# Reading a nanobody interface on a DUF1934 protein

The starting design is a 115-residue nanobody that sits against a DUF1934 domain-containing protein from Eubacteriales, gripping it mainly through CDR2, with help from CDR1 and the framework. The target sequence may represent a single domain of that protein.

Target: MKKKDVFISIIGKQITNDDSETSELYTNGTFYKQNDCYYIAYDETEASGFEGSRTVVKVSGSDKVIMMRSGSASSHLIMENNRRCVGQYGIDKGQLFIGVTTEEISNQLDEDGGKLYFRYQLDLNAKNISTNEVFITVQDR

Starting nanobody: QVQLVESGGALVQPGGSLRLSCAASGFTIKKRIMRWYRQAPGKEREWVAGMIVRLGLASYEDSVKGRFTISRDDARNTVYLQMNSLKPEDTAVYYCNVYLGKEYWGQGTQVTVSS

The predicted pose of the binder on its target:
Amino acid sequence: MKKKDVFISIIGKQITNDDSETSELYTNGTFYKQNDCYYIAYDETEASGFEGSRTVVKVSGSDKVIMMRSGSASSHLIMENNRRCVGQYGIDKGQLFIGVTTEEISNQLDEDGGKLYFRYQLDLNAKNISTNEVFITVQDR
Amino acid sequence: QVQLVESGGALVQPGGSLRLSCAASGFTIKKRIMRWYRQAPGKEREWVAGMIVRLGLASYEDSVKGRFTISRDDARNTVYLQMNSLKPEDTAVYYCNVYLGKEYWGQGTQVTVSS
Repeated sequence: MKKKDVFISIIGKQITNDDSETSELYTNGTFYKQNDCYYIAYDETEASGFEGSRTVVKVSGSDKVIMMRSGSASSHLIMENNRRCVGQYGIDKGQLFIGVTTEEISNQLDEDGGKLYFRYQLDLNAKNISTNEVFITVQDR
Repeated sequence: QVQLVESGGALVQPGGSLRLSCAASGFTIKKRIMRWYRQAPGKEREWVAGMIVRLGLASYEDSVKGRFTISRDDARNTVYLQMNSLKPEDTAVYYCNVYLGKEYWGQGTQVTVSS
């Protein structure tokens, strides 16, 4: 499958101890399949709070999602169903390790696009930081 | 208009402590990554610490890990840098920083660690 230029909708819901926030990003991006995994790639905007960063989401069936962001506030989050994985945040020149506990992955993508949903919790040293939901829709242009 | 105002710099003996403040206006720190930098005489400005404020996640330059702690007060729209076990090498002007389409800097606050 060749890389395709697509319309991408990303809705993120994040709950912390203090409040909740919903972010919405509608953008053009790239969608492709490689080694039985789907890849969704897009640039972040001010709407997400990470302007100047590029995000790549790799999804393997309904078992695993890897979300990678580049830039000054980088991240590498590994989500595997019903497991706590060690993820990584980069803040400028510093790095820190984060627990990522995945509650659900729902993959309805095919080569024509579709929908991807996942929900996970972040912790630092077993202290809960946030609960996150991500809704991604991929449509042909 | 975006403004950052640092305060709390002082002269202190080695082993002492200081708390720096960065009061922000024109934006809400909670939605941002807030940073501390420092610049010693004759040297380039160097990154010291950064915080993803909403998540309370912070990272530090290696030479200050375990001695410096970044924190915030959302109600006062202010970030802090608690500096413990200060060394002469920590002598510098300390700057607060945020990126909002471009870099914004405060005027800086002088920290001097000397006997």

Numbering runs sequentially along each chain and follows no antibody scheme. All structures and effects on binding described here come from a predictive model, and none has been measured at the bench.

In CDR2, the nanobody's Ile52, Leu55 and Leu57 lie on a hydrophobic surface formed by the target's Tyr89, Ile91, Leu96, Leu124 and Ile129. Nearby, Arg54 reaches a polar, acidic stretch of the target comprising Gln14, Asp19 and Glu21. From CDR1, Lys30 pairs with target Asp18, Ile33 rests on Ala73, and Arg35 engages Ser72 and Asp92. Framework Trp47 covers the target's Asp92, Lys93 and Gly94.

Each variant is built on the best design so far, the incumbent, and judged against it.

## R54Y

The edit puts tyrosine in place of CDR2's Arg54, which forms salt bridges with target Asp19 and Glu21 and hydrogen-bonds to both the side chain and the backbone of Gln14. It is predicted to be damaging.

Tyr54 packs against target Phe50 and keeps none of those polar interactions. The salt bridge from the nanobody's Lys30 to Asp18 also disappears. An aromatic contact is probably poor compensation for removing a positive charge from beside acidic residues.

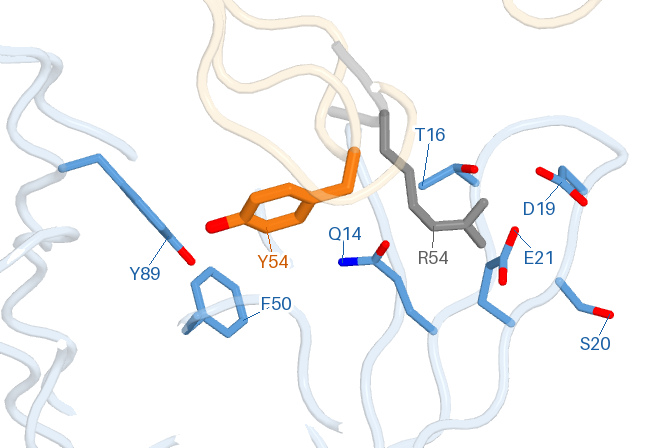
R54Y, with the old side chain in gray, the new one in orange and target residues, including Gln14, Asp19, Glu21 and Phe50, in blue. These views use one predicted model apiece and draw its polar contacts as dashes; the text follows the consensus of the predictions, so the two can differ.

## L57Q

Leu57 of CDR2 lies among the target's Tyr89, Leu96, Leu124 and Ile129, and here it becomes glutamine. The prediction is severely damaging, and the model can no longer place the nanobody with confidence.

That leaves no new contacts to interpret. Glutamine is close to leucine in size, but its amide would presumably shed water without finding good hydrogen-bond partners on this greasy surface.

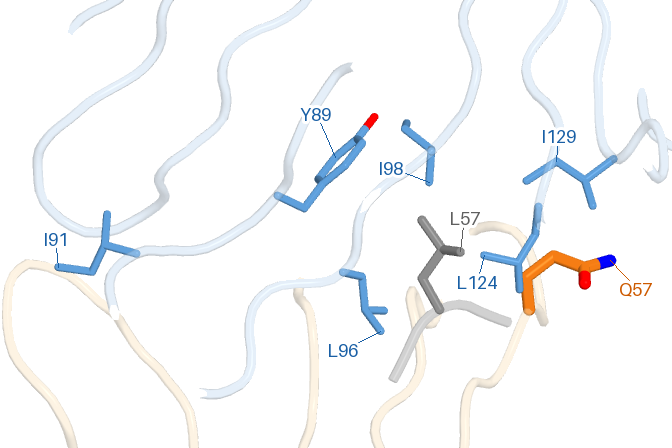
L57Q beside target Tyr89, Leu96, Leu124 and Ile129.

## I33W

In CDR1, Ile33 packs only on target Ala73. Replacing it with tryptophan is predicted to be advantageous, and this variant becomes the incumbent.

Trp33 keeps Ala73 and extends to the target's Phe50, Tyr89 and Ile91. The broad indole seems to fill space that isoleucine leaves open. The rest of the nanobody adjusts: Arg32 and Ser59 gain hydrogen bonds to the backbone of target Gly49 and Gln95, respectively, while Leu57 slips off Leu96.

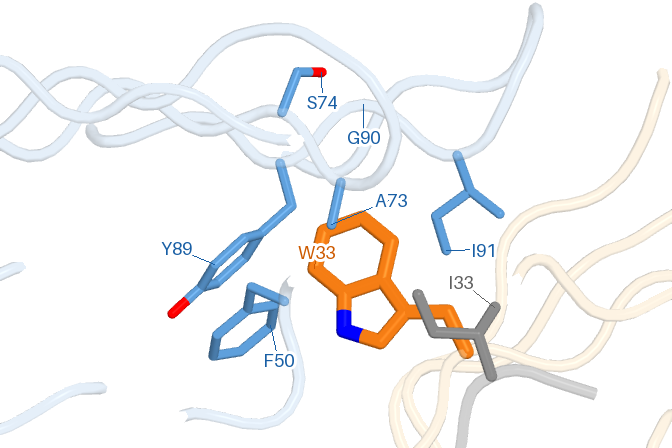
I33W with target Phe50, Ala73, Tyr89 and Ile91.

## R54S

With Trp33 in place, the nanobody's Arg54 still ties together target Gln14, Asp19 and Glu21. Shortening it to serine is predicted to be highly damaging, and no reliable binding mode emerges.

Serine can hydrogen-bond, but it has neither arginine's reach nor its charge. Together with the tyrosine result, this suggests that a hydroxyl cannot stand in for a long, positive side chain here.

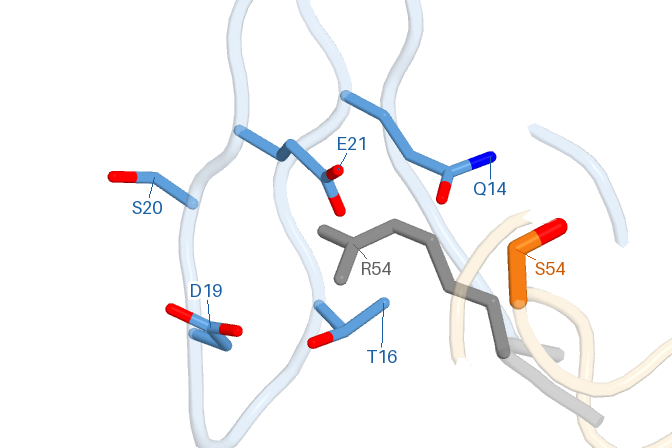
R54S facing target Gln14, Asp19 and Glu21.

## L57W

In the incumbent, Leu57 of the nanobody packs on target Ile129. This variant installs tryptophan, with a strongly damaging predicted effect.

The complex is too uncertain to read. Since tryptophan is largely nonpolar, hydrophobicity alone evidently does not satisfy this position, and the indole may simply be too large.

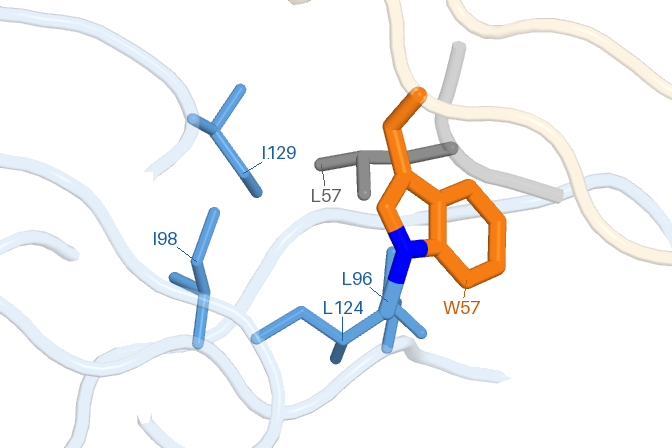
L57W near target Leu96, Ile98, Leu124 and Ile129.

## L57F

Phenylalanine, a smaller aromatic, now replaces the same leucine against target Ile129. It too is predicted to be severely damaging, with no trustworthy docking of the two chains.

The failure of both rings suggests that the space beside the target's aliphatic side chains has little room for a flat, rigid group.

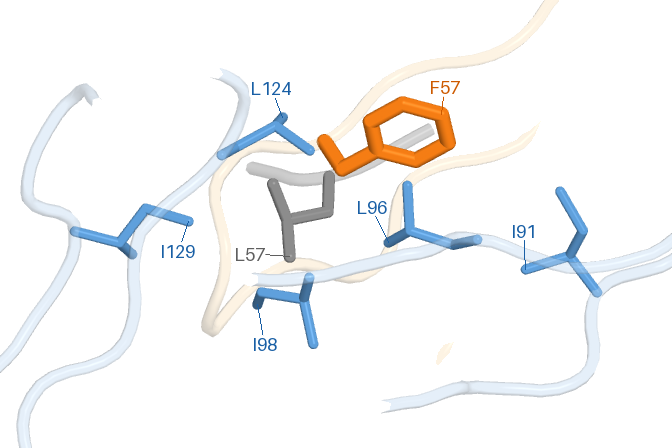
L57F among target Ile91, Leu96, Leu124 and Ile129.

## G50S

Gly50, at the start of CDR2, only grazes target Ile91. Giving it a serine side chain is predicted to be damaging.

Locally the change looks productive, since Ser50 packs on Ile91 and hydrogen-bonds to Asp92. Elsewhere, however, the nanobody's Arg32 and Ser59 lose their bonds to the target backbone, and Leu55 leaves Tyr89, although Leu57 regains Leu96. The new polar contact may hold the nanobody in a slightly different position that costs more than it returns.

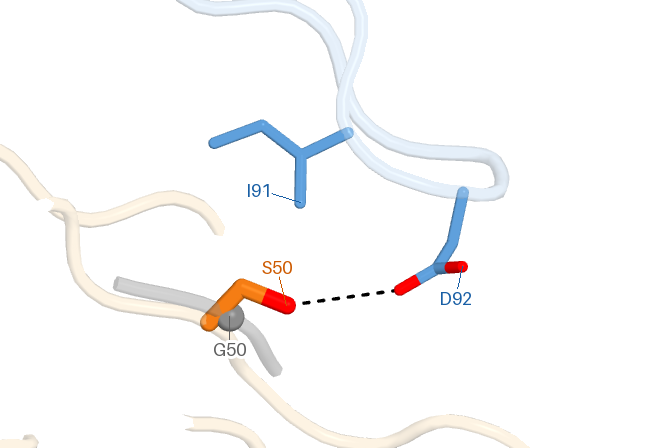
G50S next to target Ile91 and Asp92.

## L57M

Here the nanobody's Leu57, resting on target Ile129, becomes the flexible, unbranched methionine. The edit comes out as damaging in the prediction, though less so than the other substitutions at this position.

Met57 packs on Tyr89 and Leu96 instead of Ile129. The nanobody also loses the Arg32 and Ser59 hydrogen bonds to the target backbone, and Tyr99 no longer rests on target Ser72. A pliable nonpolar chain can apparently be accommodated, but leucine's compact, branched shape seems to seat the loop better.

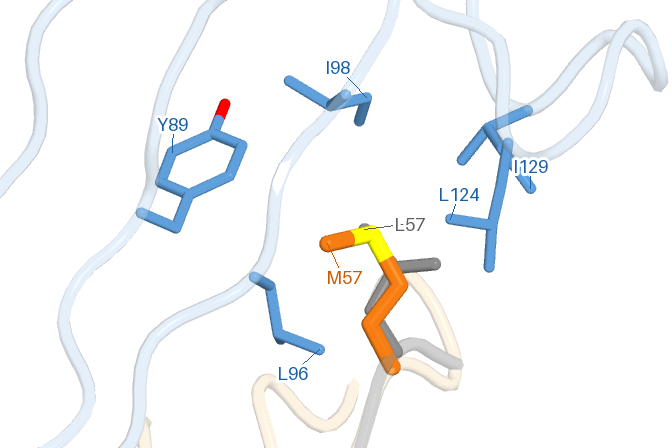
L57M with target Tyr89, Leu96 and Ile129.

## L55V

Leu55 of CDR2 spans target Tyr89 and Ile129. Trimming it to valine is predicted to do heavy damage, leaving the nanobody without a dependable placement.

Valine is shorter and branches next to the backbone, so it may fail to span the two target residues, disturb the CDR2 turn, or both.

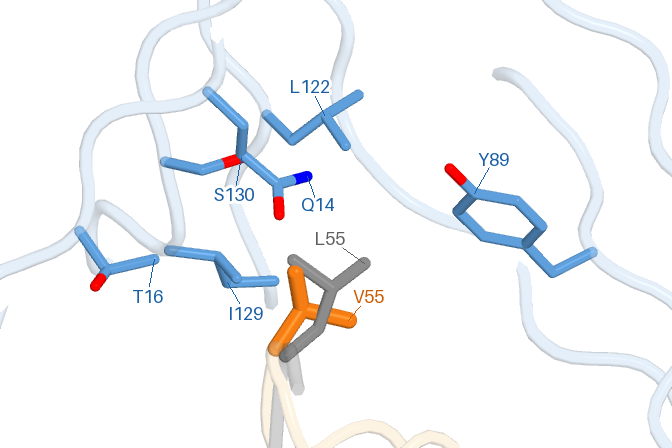
L55V near target Tyr89, Leu122 and Ile129.

## G101Y

In CDR3, Gly101 brushes target Glu51, and this variant gives it a tyrosine ring. The edit is predicted to be tolerated, with essentially no change, so the incumbent keeps its glycine.

Tyr101 packs on Glu51 while the other contacts stay as they are. There is evidently room here, but laying a ring against a charged loop residue probably buries little useful surface.

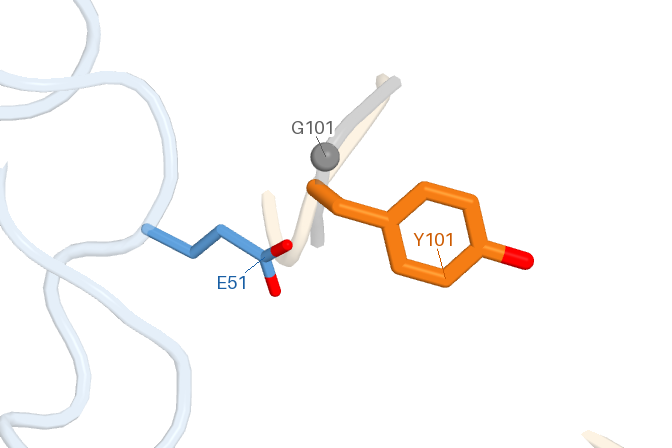
G101Y alongside target Glu51.

## A58P

Ala58 of CDR2 makes only glancing contact with target Leu96. For proline at this position, the predicted effect is very damaging, and the model finds no convincing arrangement of the complex.

So slight a contact does not explain the result. Proline removes a backbone NH and restricts the chain's geometry, which could displace the neighbouring Leu57 and Ser59 of the nanobody.

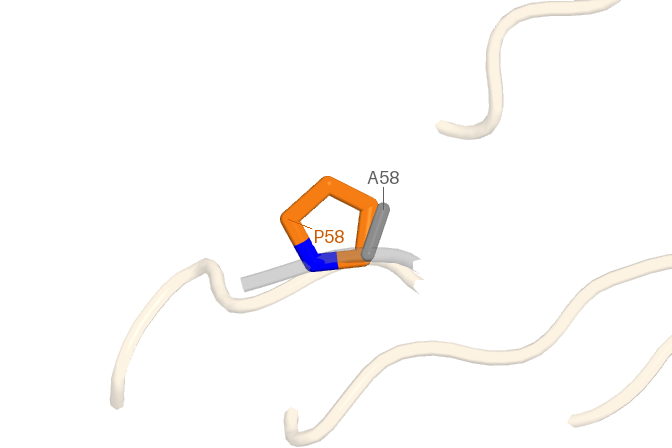
A58P, with no target residue close enough to be drawn.

## L55I

The nanobody's Leu55, on target Tyr89 and Ile129, is exchanged for its isomer isoleucine. Severe damage is predicted, and again the binding mode is unresolved.

Isoleucine has leucine's volume, so loss of bulk cannot account for both results at this position. What it shares with valine is branching at the beta carbon, which points to side-chain shape or backbone preference as the likely problem.

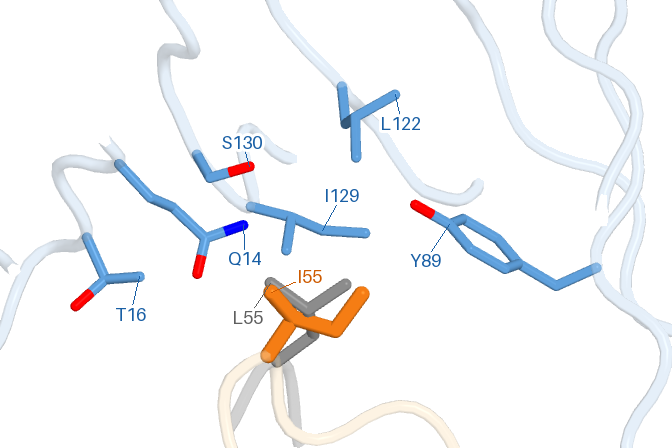
L55I close to target Tyr89, Leu122 and Ile129.

## I52F

Ile52 of CDR2 packs on target Tyr89 and Ile91. Enlarging it to phenylalanine is predicted to be strongly damaging.

Phe52 gives up both partners and meets target Phe50 instead. Within the nanobody's other contacts, Trp33 loses Ala73, Leu55 loses Tyr89 and Arg32 loses its bond to Gly49. Gains by Trp47 on Ile91 and Tyr99 on Glu51 do not compensate. The ring seems too bulky for isoleucine's place and probably unsettles the packing around it.

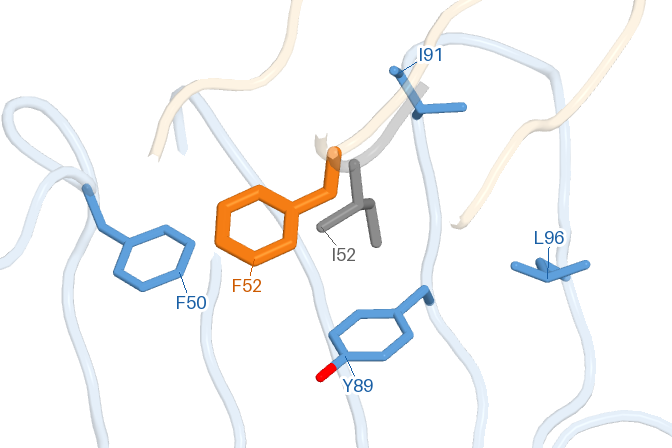
I52F with target Phe50, Tyr89 and Ile91.

## G50M

The nanobody's Gly50, in marginal contact with target Ile91, is now replaced by methionine. This edit is predicted to be advantageous, and the variant takes over as the incumbent, carrying I33W + G50M.

Met50 itself only skims target Gly94 and Leu96, so its direct contacts hardly explain the gain. Around it, Arg32 packs on target Gly49, Ser59 bonds to the backbone of Gly94, and Trp33 trades Phe50 and Ile91 for Gly90. Framework Tyr37 loses a hydrogen bond to Asp92. Methionine may act indirectly, supporting its neighbours with nonpolar bulk that serine cannot supply.

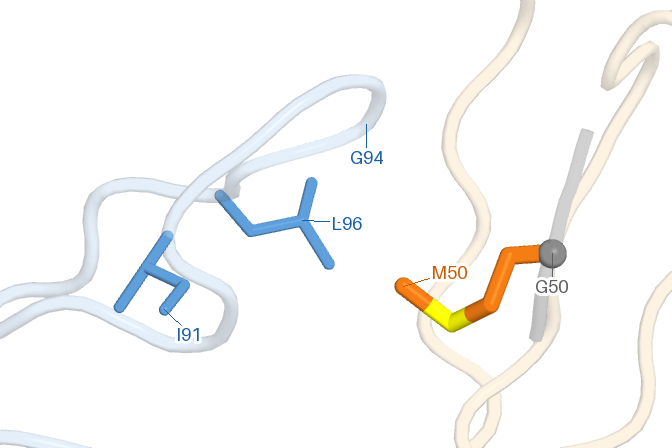
G50M beside target Ile91, Gly94 and Leu96.

## W33I

Trp33 of the nanobody now packs on target Ala73, Tyr89 and Gly90. This variant restores the original isoleucine while keeping Met50, and the reversal is predicted to be highly damaging.

Ile33 packs only on Ile91. Arg35 gains a salt bridge to target Asp92 and Met50 settles on Ile91, but Ser59 loses its hold on Gly94, and Gly101 loses a backbone hydrogen bond with Glu51. Tryptophan is thus favored with either glycine or methionine at position 50, probably for its breadth. Met50 cannot replace it, and the incumbent stands.

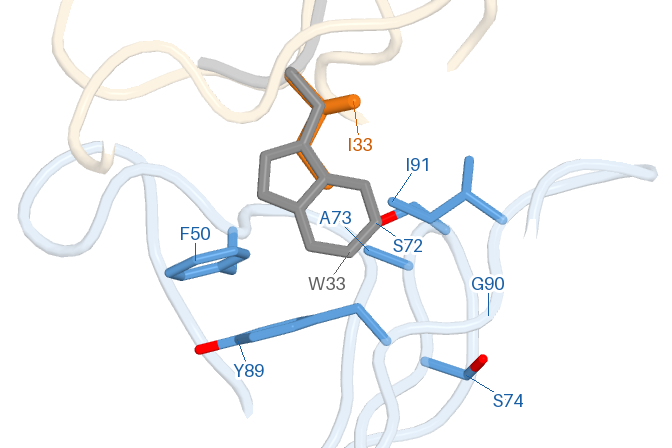
W33I with target Ala73, Tyr89, Gly90 and Ile91.

## The resulting design: I33W + G50M

The best design overall carries I33W + G50M. It is predicted to be far better than the start, although its interface is modelled with only moderate confidence.

Final nanobody: QVQLVESGGALVQPGGSLRLSCAASGFTIKKRWMRWYRQAPGKEREWVAMMIVRLGLASYEDSVKGRFTISRDDARNTVYLQMNSLKPEDTAVYYCNVYLGKEYWGQGTQVTVSS

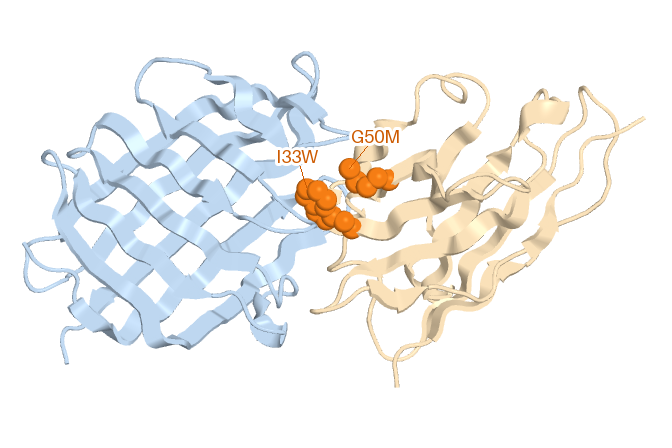
The whole final complex, with the target in pale blue, the nanobody in pale orange and the side chains that differ from the start as orange spheres.

## What this target wants from a binder

The predictions favor a closely fitted aliphatic CDR2 over the target's Tyr89 and Ile129, with isoleucine at binder position 52 and leucine at 55 and 57. Beside that patch they favor arginine at 54, long and positive enough to engage target Gln14, Asp19 and Glu21. The room for added bulk lies at binder position 33, where tryptophan covers target Ala73, Tyr89 and Gly90, and at 50, where methionine helps in the presence of that tryptophan. Position 101 accepts tyrosine without predicted benefit.

The predictions argue against aromatic rings at binder positions 52 and 57, beta-branching at 55, and glutamine or even methionine at 57. They also disfavor losing the charge at 54, serine at 50 and proline at 58. On this surface, a hydrophobic side chain appears to help only when its shape fits and its neighbours stay well seated.